# Designing a minibinder against a Nudix hydrolase domain

A phenylalanine, the fourth in an unbroken run of five along one strand, is the most distinctive residue of this site. It belongs to a Nudix hydrolase domain-containing protein from Candidatus Woesebacteria, and the starting binder was a helical protein of 91 residues.

Target sequence: MGEGKTKKPLKREFSAGGVVFKRVKVLWLIIKPTGTDRWQLPKGKIDEGESSEKTAVREVEEEGGIRAKVIQKIGSEQFFFFFEGNRILKTVLFYLMEYISGNPKNHDKEVSESIFLDFNEALDKLTFKNEKEILKKAKELFERPVPSESWHLPL

Starting binder: KELSPEKRKEFMEIVEEEIQLFKKSIQKNGLDDEDILNAALSVIGLIFKNILTKEGQEKIKKAIKKLHPDYQEQVKGMFEYLIEIKEELLQ

Predicted complex (target, then binder):
């Protein structure tokens, strides 16, 4: 129990998501959760025993309706808020991901729309400041040269 | 019924700290609309100034109801948490 302090312990939540690009005409995946006016990147809570990379792949498939592979980590974001009397710090890990297969219309019921858009359209439609910044970072990473096989430089 | 001066000071220090953490979060991660964000920040300021009295708490509740739905839920959550802390200090 707490040491006589009035503040409640900080609860930590972890999520992972993906910024998915399609290579033929460079397009970026965004989704609209059912019952909202919001556009966002696909993401969700990391299940017990699941890696953040596997979570990103799974959430992209569930919410985005498509299969994609992880290219590299983009970064993380943190949110501080209150819910049901708890102080919550939520961390979301985002991965740059390349489309493999599937149709965005195959999204699950928690999403009402899943769509590939060009960068400027996706950027304009995204609702939250932090996800716009994540998309910008994703595009920057997408445009960098790939290191040669003789160099394994982690990112 | 009322907090002792020492517990009142402790409570208001908690209020100030939680407000600063929350403000930083919504300024960085909130809706991309400055007018809607600034309205939320203004109501958070009302919480700091008015949370100690029942009349002030009613003023806060009314102000929360006028916020954009996404901020309304978040600011209400913070307000309710802080009231719970106040009640624990009264015990």
């Amino acid at each position: 129990m707490g040491e006589g302090k009035t503040k409640k312990p900080l609860k930590r939540e972890f999520s992972a998501g993906g910024v998915v690009f399609k290579r033929v005409k460079v397009l970026w995946l965004i989704i609209k959760p059912t019952g909202t006016d919001r556009w966002q990147l696909p993401k969700g809570k990391i299940d017990e025993g699941e890696s953040s990379e596997k979570t990103a792949v799974r959430e992209v498939e569930e919410e985005g309706g498509i299969r994609a592979k992880v290219i590299q980590k983009i970064g993380s974001e943190q949110f501080f808020f209150f819910f049901e009397g708890n102080r919550i710090l939520k961390t979301v890990l985002f991965y740059l991901m390349e489309y493999i297969s599937g149709n965005p219309k195959n999204h699950d019921k928690e999403v009402s729309e899943s769509i590939f858009l060009d960068f400027n359209e996706a950027l304009d439609k995204l609702t939250f400041k932090n996800e716009k910044e994540i998309l910008k970072k994703a595009k920057e990473l997408f445009e960098r040269p790939v290191p040669s096989e003789s160099w394994h430089l982690p990112l | 019924k009322e907090l002792s001066p020492e517990k009142r000071k402790e409570f208001m220090e908690i209020v100030e700290e939680e407000i600063q953490l929350f403000k930083k979060s919504i300024q960085k991660n909130g809706l991309d609309d400055e007018d809607i964000l600034n309205a939320a920040l203004s109501v958070i300021g009302l919480i700091f100034k008015n949370i100690l009295t029942k009349e002030g708490q009613e003023k806060i509740k009314k102000a929360i109801k006028k916020l954009h739905p996404d901020y309304q839920e978040q600011v209400k959550g913070m307000f309710e948490y802080l009231i719970e802390i106040k009640e624990e200090l009264l015990q």

All structures and binding effects described here were computed, not observed in an experiment.

That phenylalanine, target F82, initially touched binder E18, F22, M78 and Y81, from helices 1 and 4. The loop after binder helix 1 lay against target T127, F128 and K129, while acidic binder side chains paired with surrounding lysines and arginines. Each candidate was made from the incumbent, the best design up to that point, and compared with it.

## 1. Q74→K

The Q74→K candidate was built from the starting design and was predicted to be the stronger binder. Q74, in binder helix 4, had made no consistent contact with the target, whereas the lysine rested against target F79. Binder S25 and I26 also came into contact with that ring.

Lysine carries a long hydrocarbon stem beneath its charge, and this probably helped cover the aromatic surface. The candidate became the incumbent.

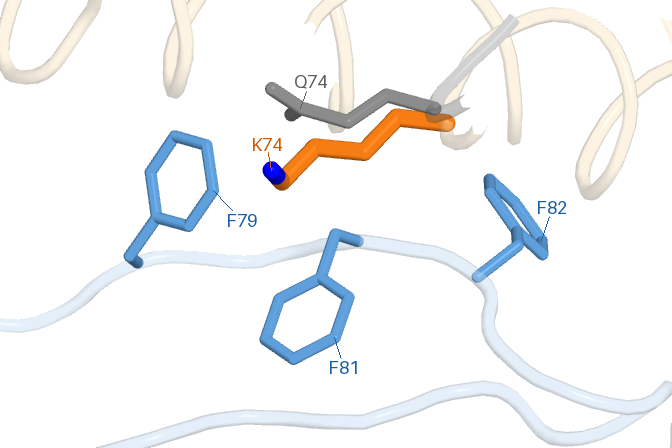
Q74→K near target F79, F81 and F82, with the old side chain in gray, the new one in orange and target residues in blue. In every panel, a dashed line is a polar contact in that particular model; some don't hold up in repeat predictions, and the text doesn't count them.

## 2. E18→Y

Under E18→Y, the modelled interface became much weaker. The glutamate, in binder helix 1, had lain against target K7, F82 and R87 and formed a salt bridge with R87. Tyrosine still touched F82 and R87, but lost K7 and the salt bridge.

Binder Y81 picked up target N86 but gave up its hydrogen bond to the K8 backbone, and binder I14 left target K7. This basic corner seemed to need a negative charge more than another ring. The incumbent stayed.

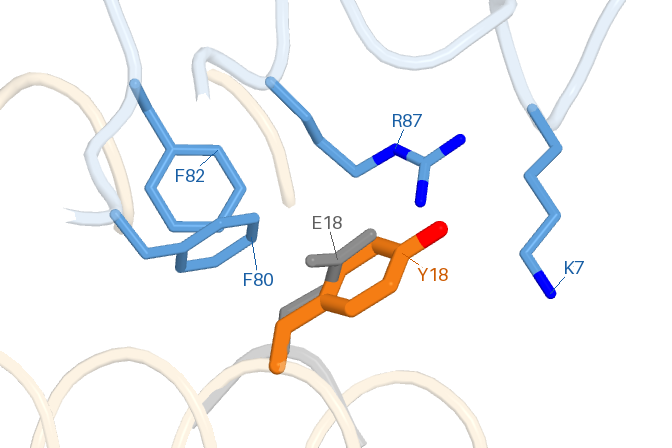
E18→Y beside target K7, F80, F82 and R87.

## 3. D32→A

The predicted outcome of D32→A was no real change in binding. Alanine in this binder loop kept the backbone hydrogen bond to target T127 and still touched K132. It lost the aspartate's salt bridge to K132 and its contact with K129, and binder S25 slipped off target F79.

Salt bridges exposed to water often contribute little, which may explain the tolerance. The incumbent kept D32.

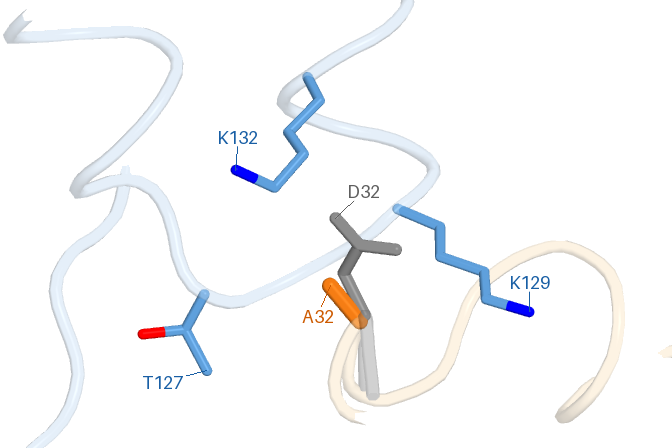
D32→A with target T127, K129 and K132.

## 4. Q27→K

The Q27→K candidate was expected to bind about as well as the incumbent. Both residues, near the end of binder helix 1, hydrogen-bonded to target K129 through their backbone. That bond does not involve the binder's side chain, which probably made the exchange harmless. It was not carried forward.

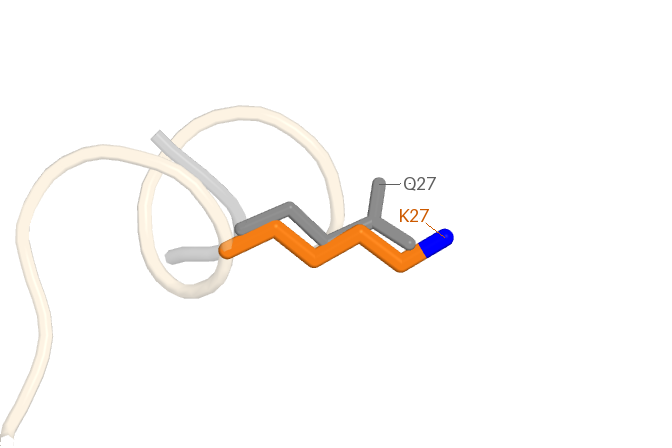
Q27→K, with no target residue near enough to be drawn.

## 5. F22→V, N29→K and G30→K

With F22→V, N29→K and G30→K together, the predicted interface weakened sharply, and no reliable bound arrangement emerged. In the incumbent, binder F22 in helix 1 had touched target F81. N29, at the end of that helix, had hydrogen-bonded to the target Q78 backbone and lain against F79 and N130. Loop residue G30 had shared a backbone hydrogen bond with target K129.

Shrinking an aromatic residue, crowding a turn and adding positive charge near K129 were all plausible causes, but could not be separated. The candidate was discarded.

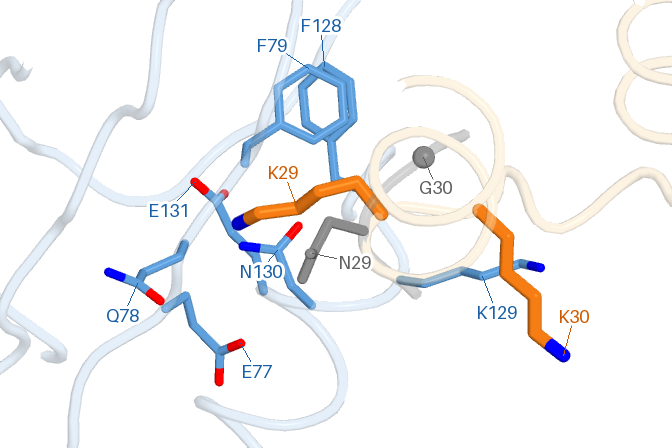
N29→K and G30→K, overlaid on the earlier design's pose, with target E77, Q78, F79, F128, K129, N130 and E131.

## 6. L37→E

L37→E resulted in a predicted gain in binding. The leucine, in binder helix 2, had only grazed target K129, while glutamate formed a salt bridge with it. Giving that lysine a charged partner apparently outweighed the loss of contact between binder I26 and target F79. This candidate took over as the incumbent.

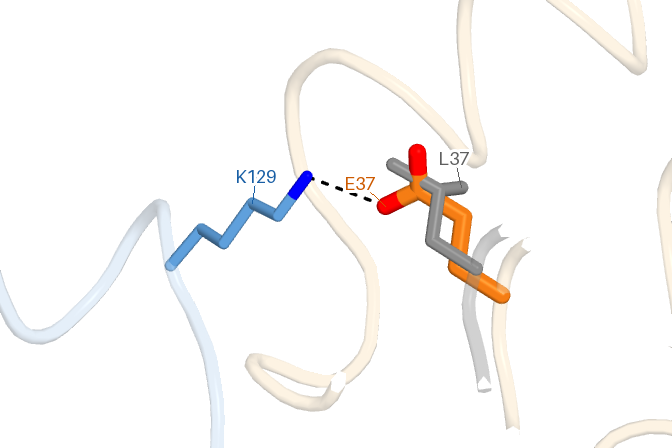
L37→E next to target K129.

## 7. S25→I and E73→F

The candidate carrying S25→I and E73→F was computed to be a far weaker binder and could not be placed on the target with confidence. S25, in binder helix 1, had fitted against target F79 and F80 and hydrogen-bonded to the F80 backbone. E73, in helix 4, had touched target F83.

Isoleucine is bulkier than serine and lacks its hydroxyl, so it may have disrupted the approach to the strand. The new phenylalanine could also have been responsible. Neither substitution was kept.

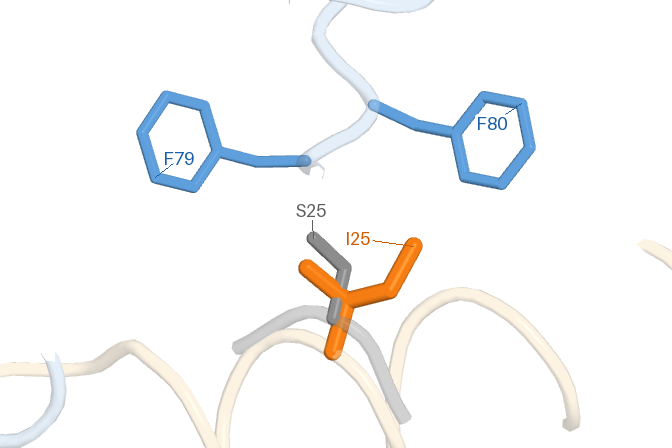
S25→I against target F79 and F80.

## 8. N29→Q

Under N29→Q, the interface was predicted to become far weaker. Glutamine still touched target F79 and N130, but lost the asparagine's hydrogen bond to the Q78 backbone, which bonded to binder K28 instead. Along binder helix 1, E18 lost target F82, F22 lost F81 and S25 lost F79.

The two amides differ by just one methylene group. Asparagine's shorter reach probably held the helix in register with the strand, and the incumbent retained it.

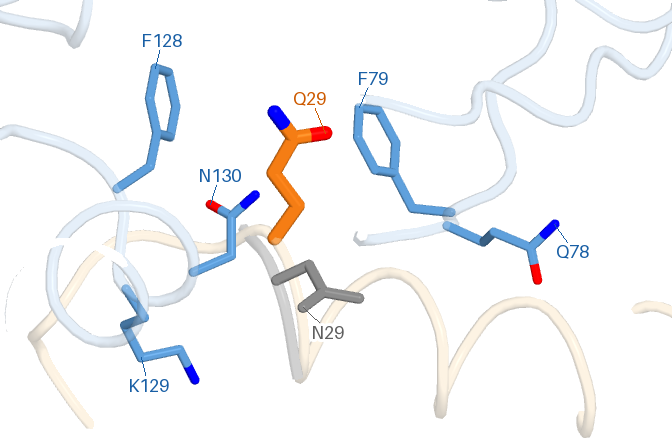
N29→Q among target Q78, F79, F128, K129 and N130.

## 9. G30→K, E37→Q and L89→Y

The computed outcome of G30→K, E37→Q and L89→Y was a large loss of binding, with no trustworthy model of the complex. Binder G30 and E37 had both engaged target K129, through a backbone hydrogen bond and a salt bridge respectively. L89, in helix 4, had rested on target T6.

Adding a lysine while removing an acid may have made the binder less welcoming to K129. G30→K had also appeared in candidate 5, but was never tested alone, so its role remained uncertain. The incumbent was unchanged.

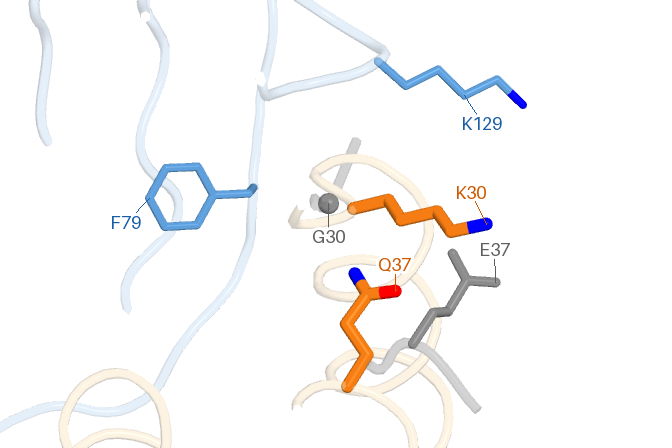
G30→K and E37→Q with target F79 and K129.

## 10. M78→F

The M78→F candidate was predicted to bind much more weakly than the incumbent. Like methionine, the phenylalanine in binder helix 4 touched target F82. However, binder E18 lost its packing against F82 and R87, and L21 lost target F80, while Y81 gained target N86.

The bulky, rigid ring probably displaced helix 1, so an apparently natural aromatic pairing came at its neighbors' expense. It was not adopted.

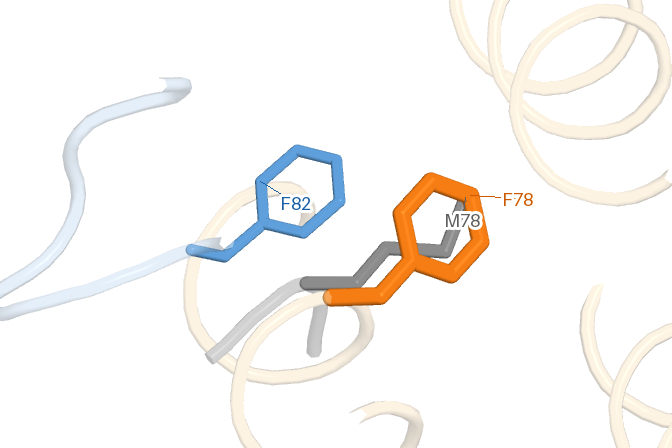
M78→F beside target F82.

## 11. Y81→E

Under Y81→E, the modelled interface weakened greatly, leaving no dependable pose. The tyrosine, in binder helix 4, had spanned target K8, F82, G85 and R87 and hydrogen-bonded to the K8 backbone.

Glutamate might seem a good match for those basic residues, but it presumably could not replace a broad ring tipped with a hydroxyl. Y81 stayed.

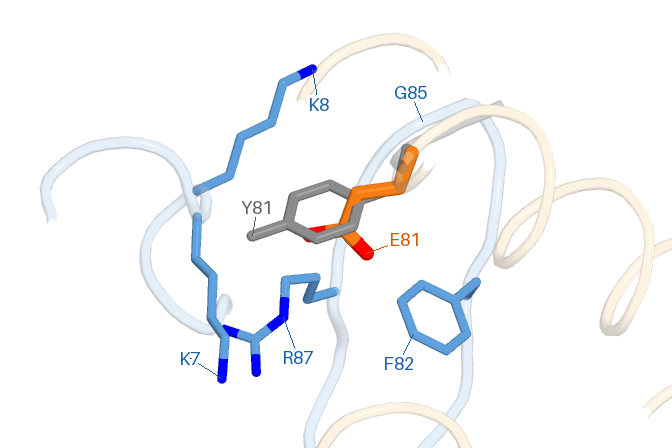
Y81→E with target K7, K8, F82, G85 and R87.

## 12. G77→T

G77→T led to a steep predicted loss of binding, and the binder's position on the target became uncertain. The glycine, in helix 4, had only brushed target F82 and G85.

A residue with little contact can still matter by leaving room. Threonine's branched side chain probably obstructed the close approach of the helix, and the incumbent kept its glycine.

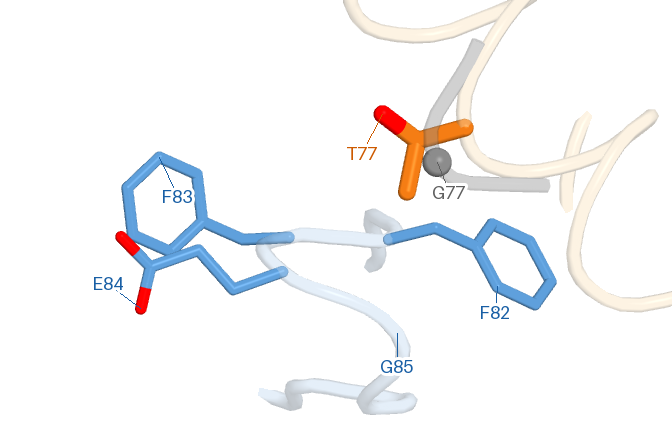
G77→T near target F82, F83, E84 and G85.

## 13. L31→M and M78→L

The candidate with L31→M and M78→L was predicted to be the stronger binder. Binder loop position 31 touched target T127 and F128 both before and after, and position 78 stayed against target F82.

The unchanged contacts did not explain the gain, and neither substitution could be credited alone. A subtler improvement in fit was possible, with leucine supplying hydrophobic surface at 78 without phenylalanine's bulk. Both entered the new incumbent.

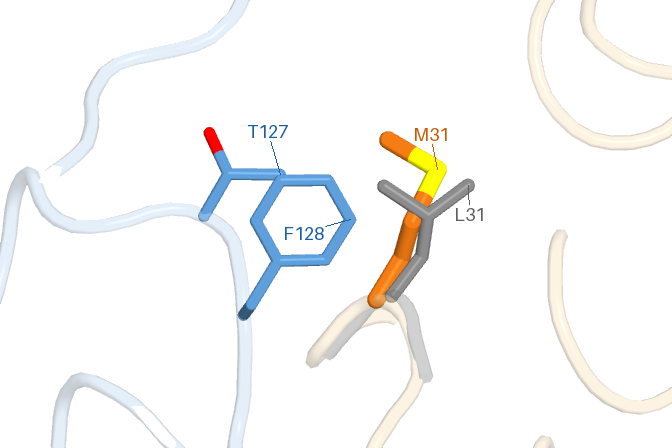
L31→M against target T127 and F128.

## 14. M31→P

With M31→P, the interface was expected to become weaker. Proline still touched target T127 and F128, and the only contact lost was between binder S25 and target F79. That same loss had been tolerated in candidate 3, so it explained little.

Proline's restricted backbone and short reach may have suited this loop less well than leucine or methionine. M31 was retained.

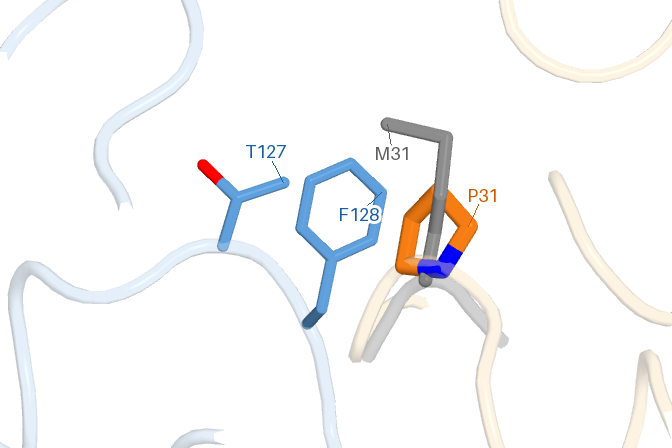
M31→P with target T127 and F128.

## 15. D35→P, L41→F and D70→F

The predicted outcome of D35→P, L41→F and D70→F was a gain in binding. Positions 35 and 41, in binder helix 2, made no lasting target contact before or after. In helix 4, D70 had formed a salt bridge with target R38, whereas F70 nestled against R38, F79 and F128. Binder I26 also gained a backbone hydrogen bond to target K129.

A ring can pack against both arginine and other rings, making F70 a plausible contributor, although the other substitutions might have helped by shaping the binder. All three were carried forward.

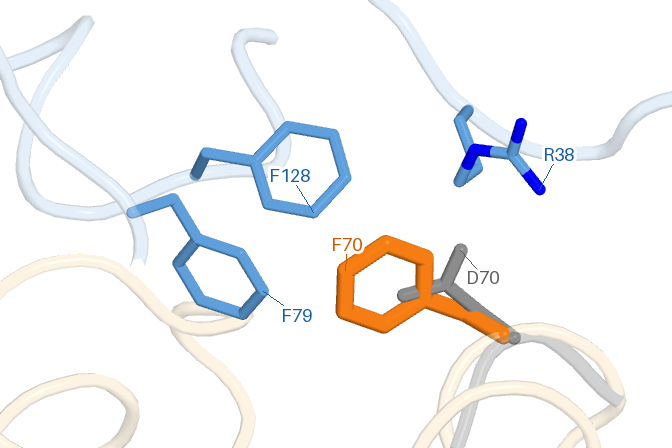
D70→F among target R38, F79 and F128.

## The final design and the target's preferences

Candidate 15 was the best design overall, with a confidently modelled interface and far better predicted binding than the start. It carried L31→M, D35→P, L37→E, L41→F, D70→F, Q74→K and M78→L.

Final binder: KELSPEKRKEFMEIVEEEIQLFKKSIQKNGMDDEPIENAAFSVIGLIFKNILTKEGQEKIKKAIKKLHPFYQEKVKGLFEYLIEIKEELLQ

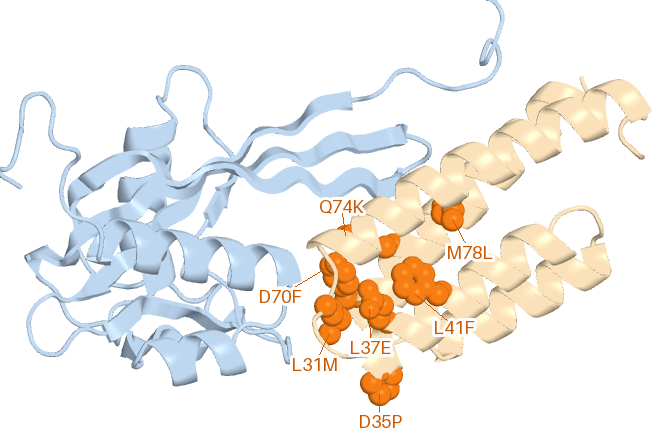
The final complex, with the target in pale blue, the binder in pale orange and side chains that differ from the start as orange spheres.

The predictions favored covering the target's phenylalanine strand without crowding it. Around target F82, that meant tyrosine at binder position 81, glycine at 77 and an aliphatic side chain at 78. Around target F79, they favored lysine at 74 and, less certainly, phenylalanine at 70, with methionine at 31 against neighboring F128.

They also favored precisely placed polar groups: asparagine at binder position 29 for the target Q78 backbone, and glutamates at 18 and 37 for target R87 and K129. Binder positions 27 and 32 tolerated the substitutions tried, while F22, S25 and G30 seemed prudent to keep, though none was tested alone. The changes to avoid, by these predictions, were rings at 18 or 78, a longer amide at 29, proline at 31, added bulk at 77 and an acid in place of the tyrosine at 81.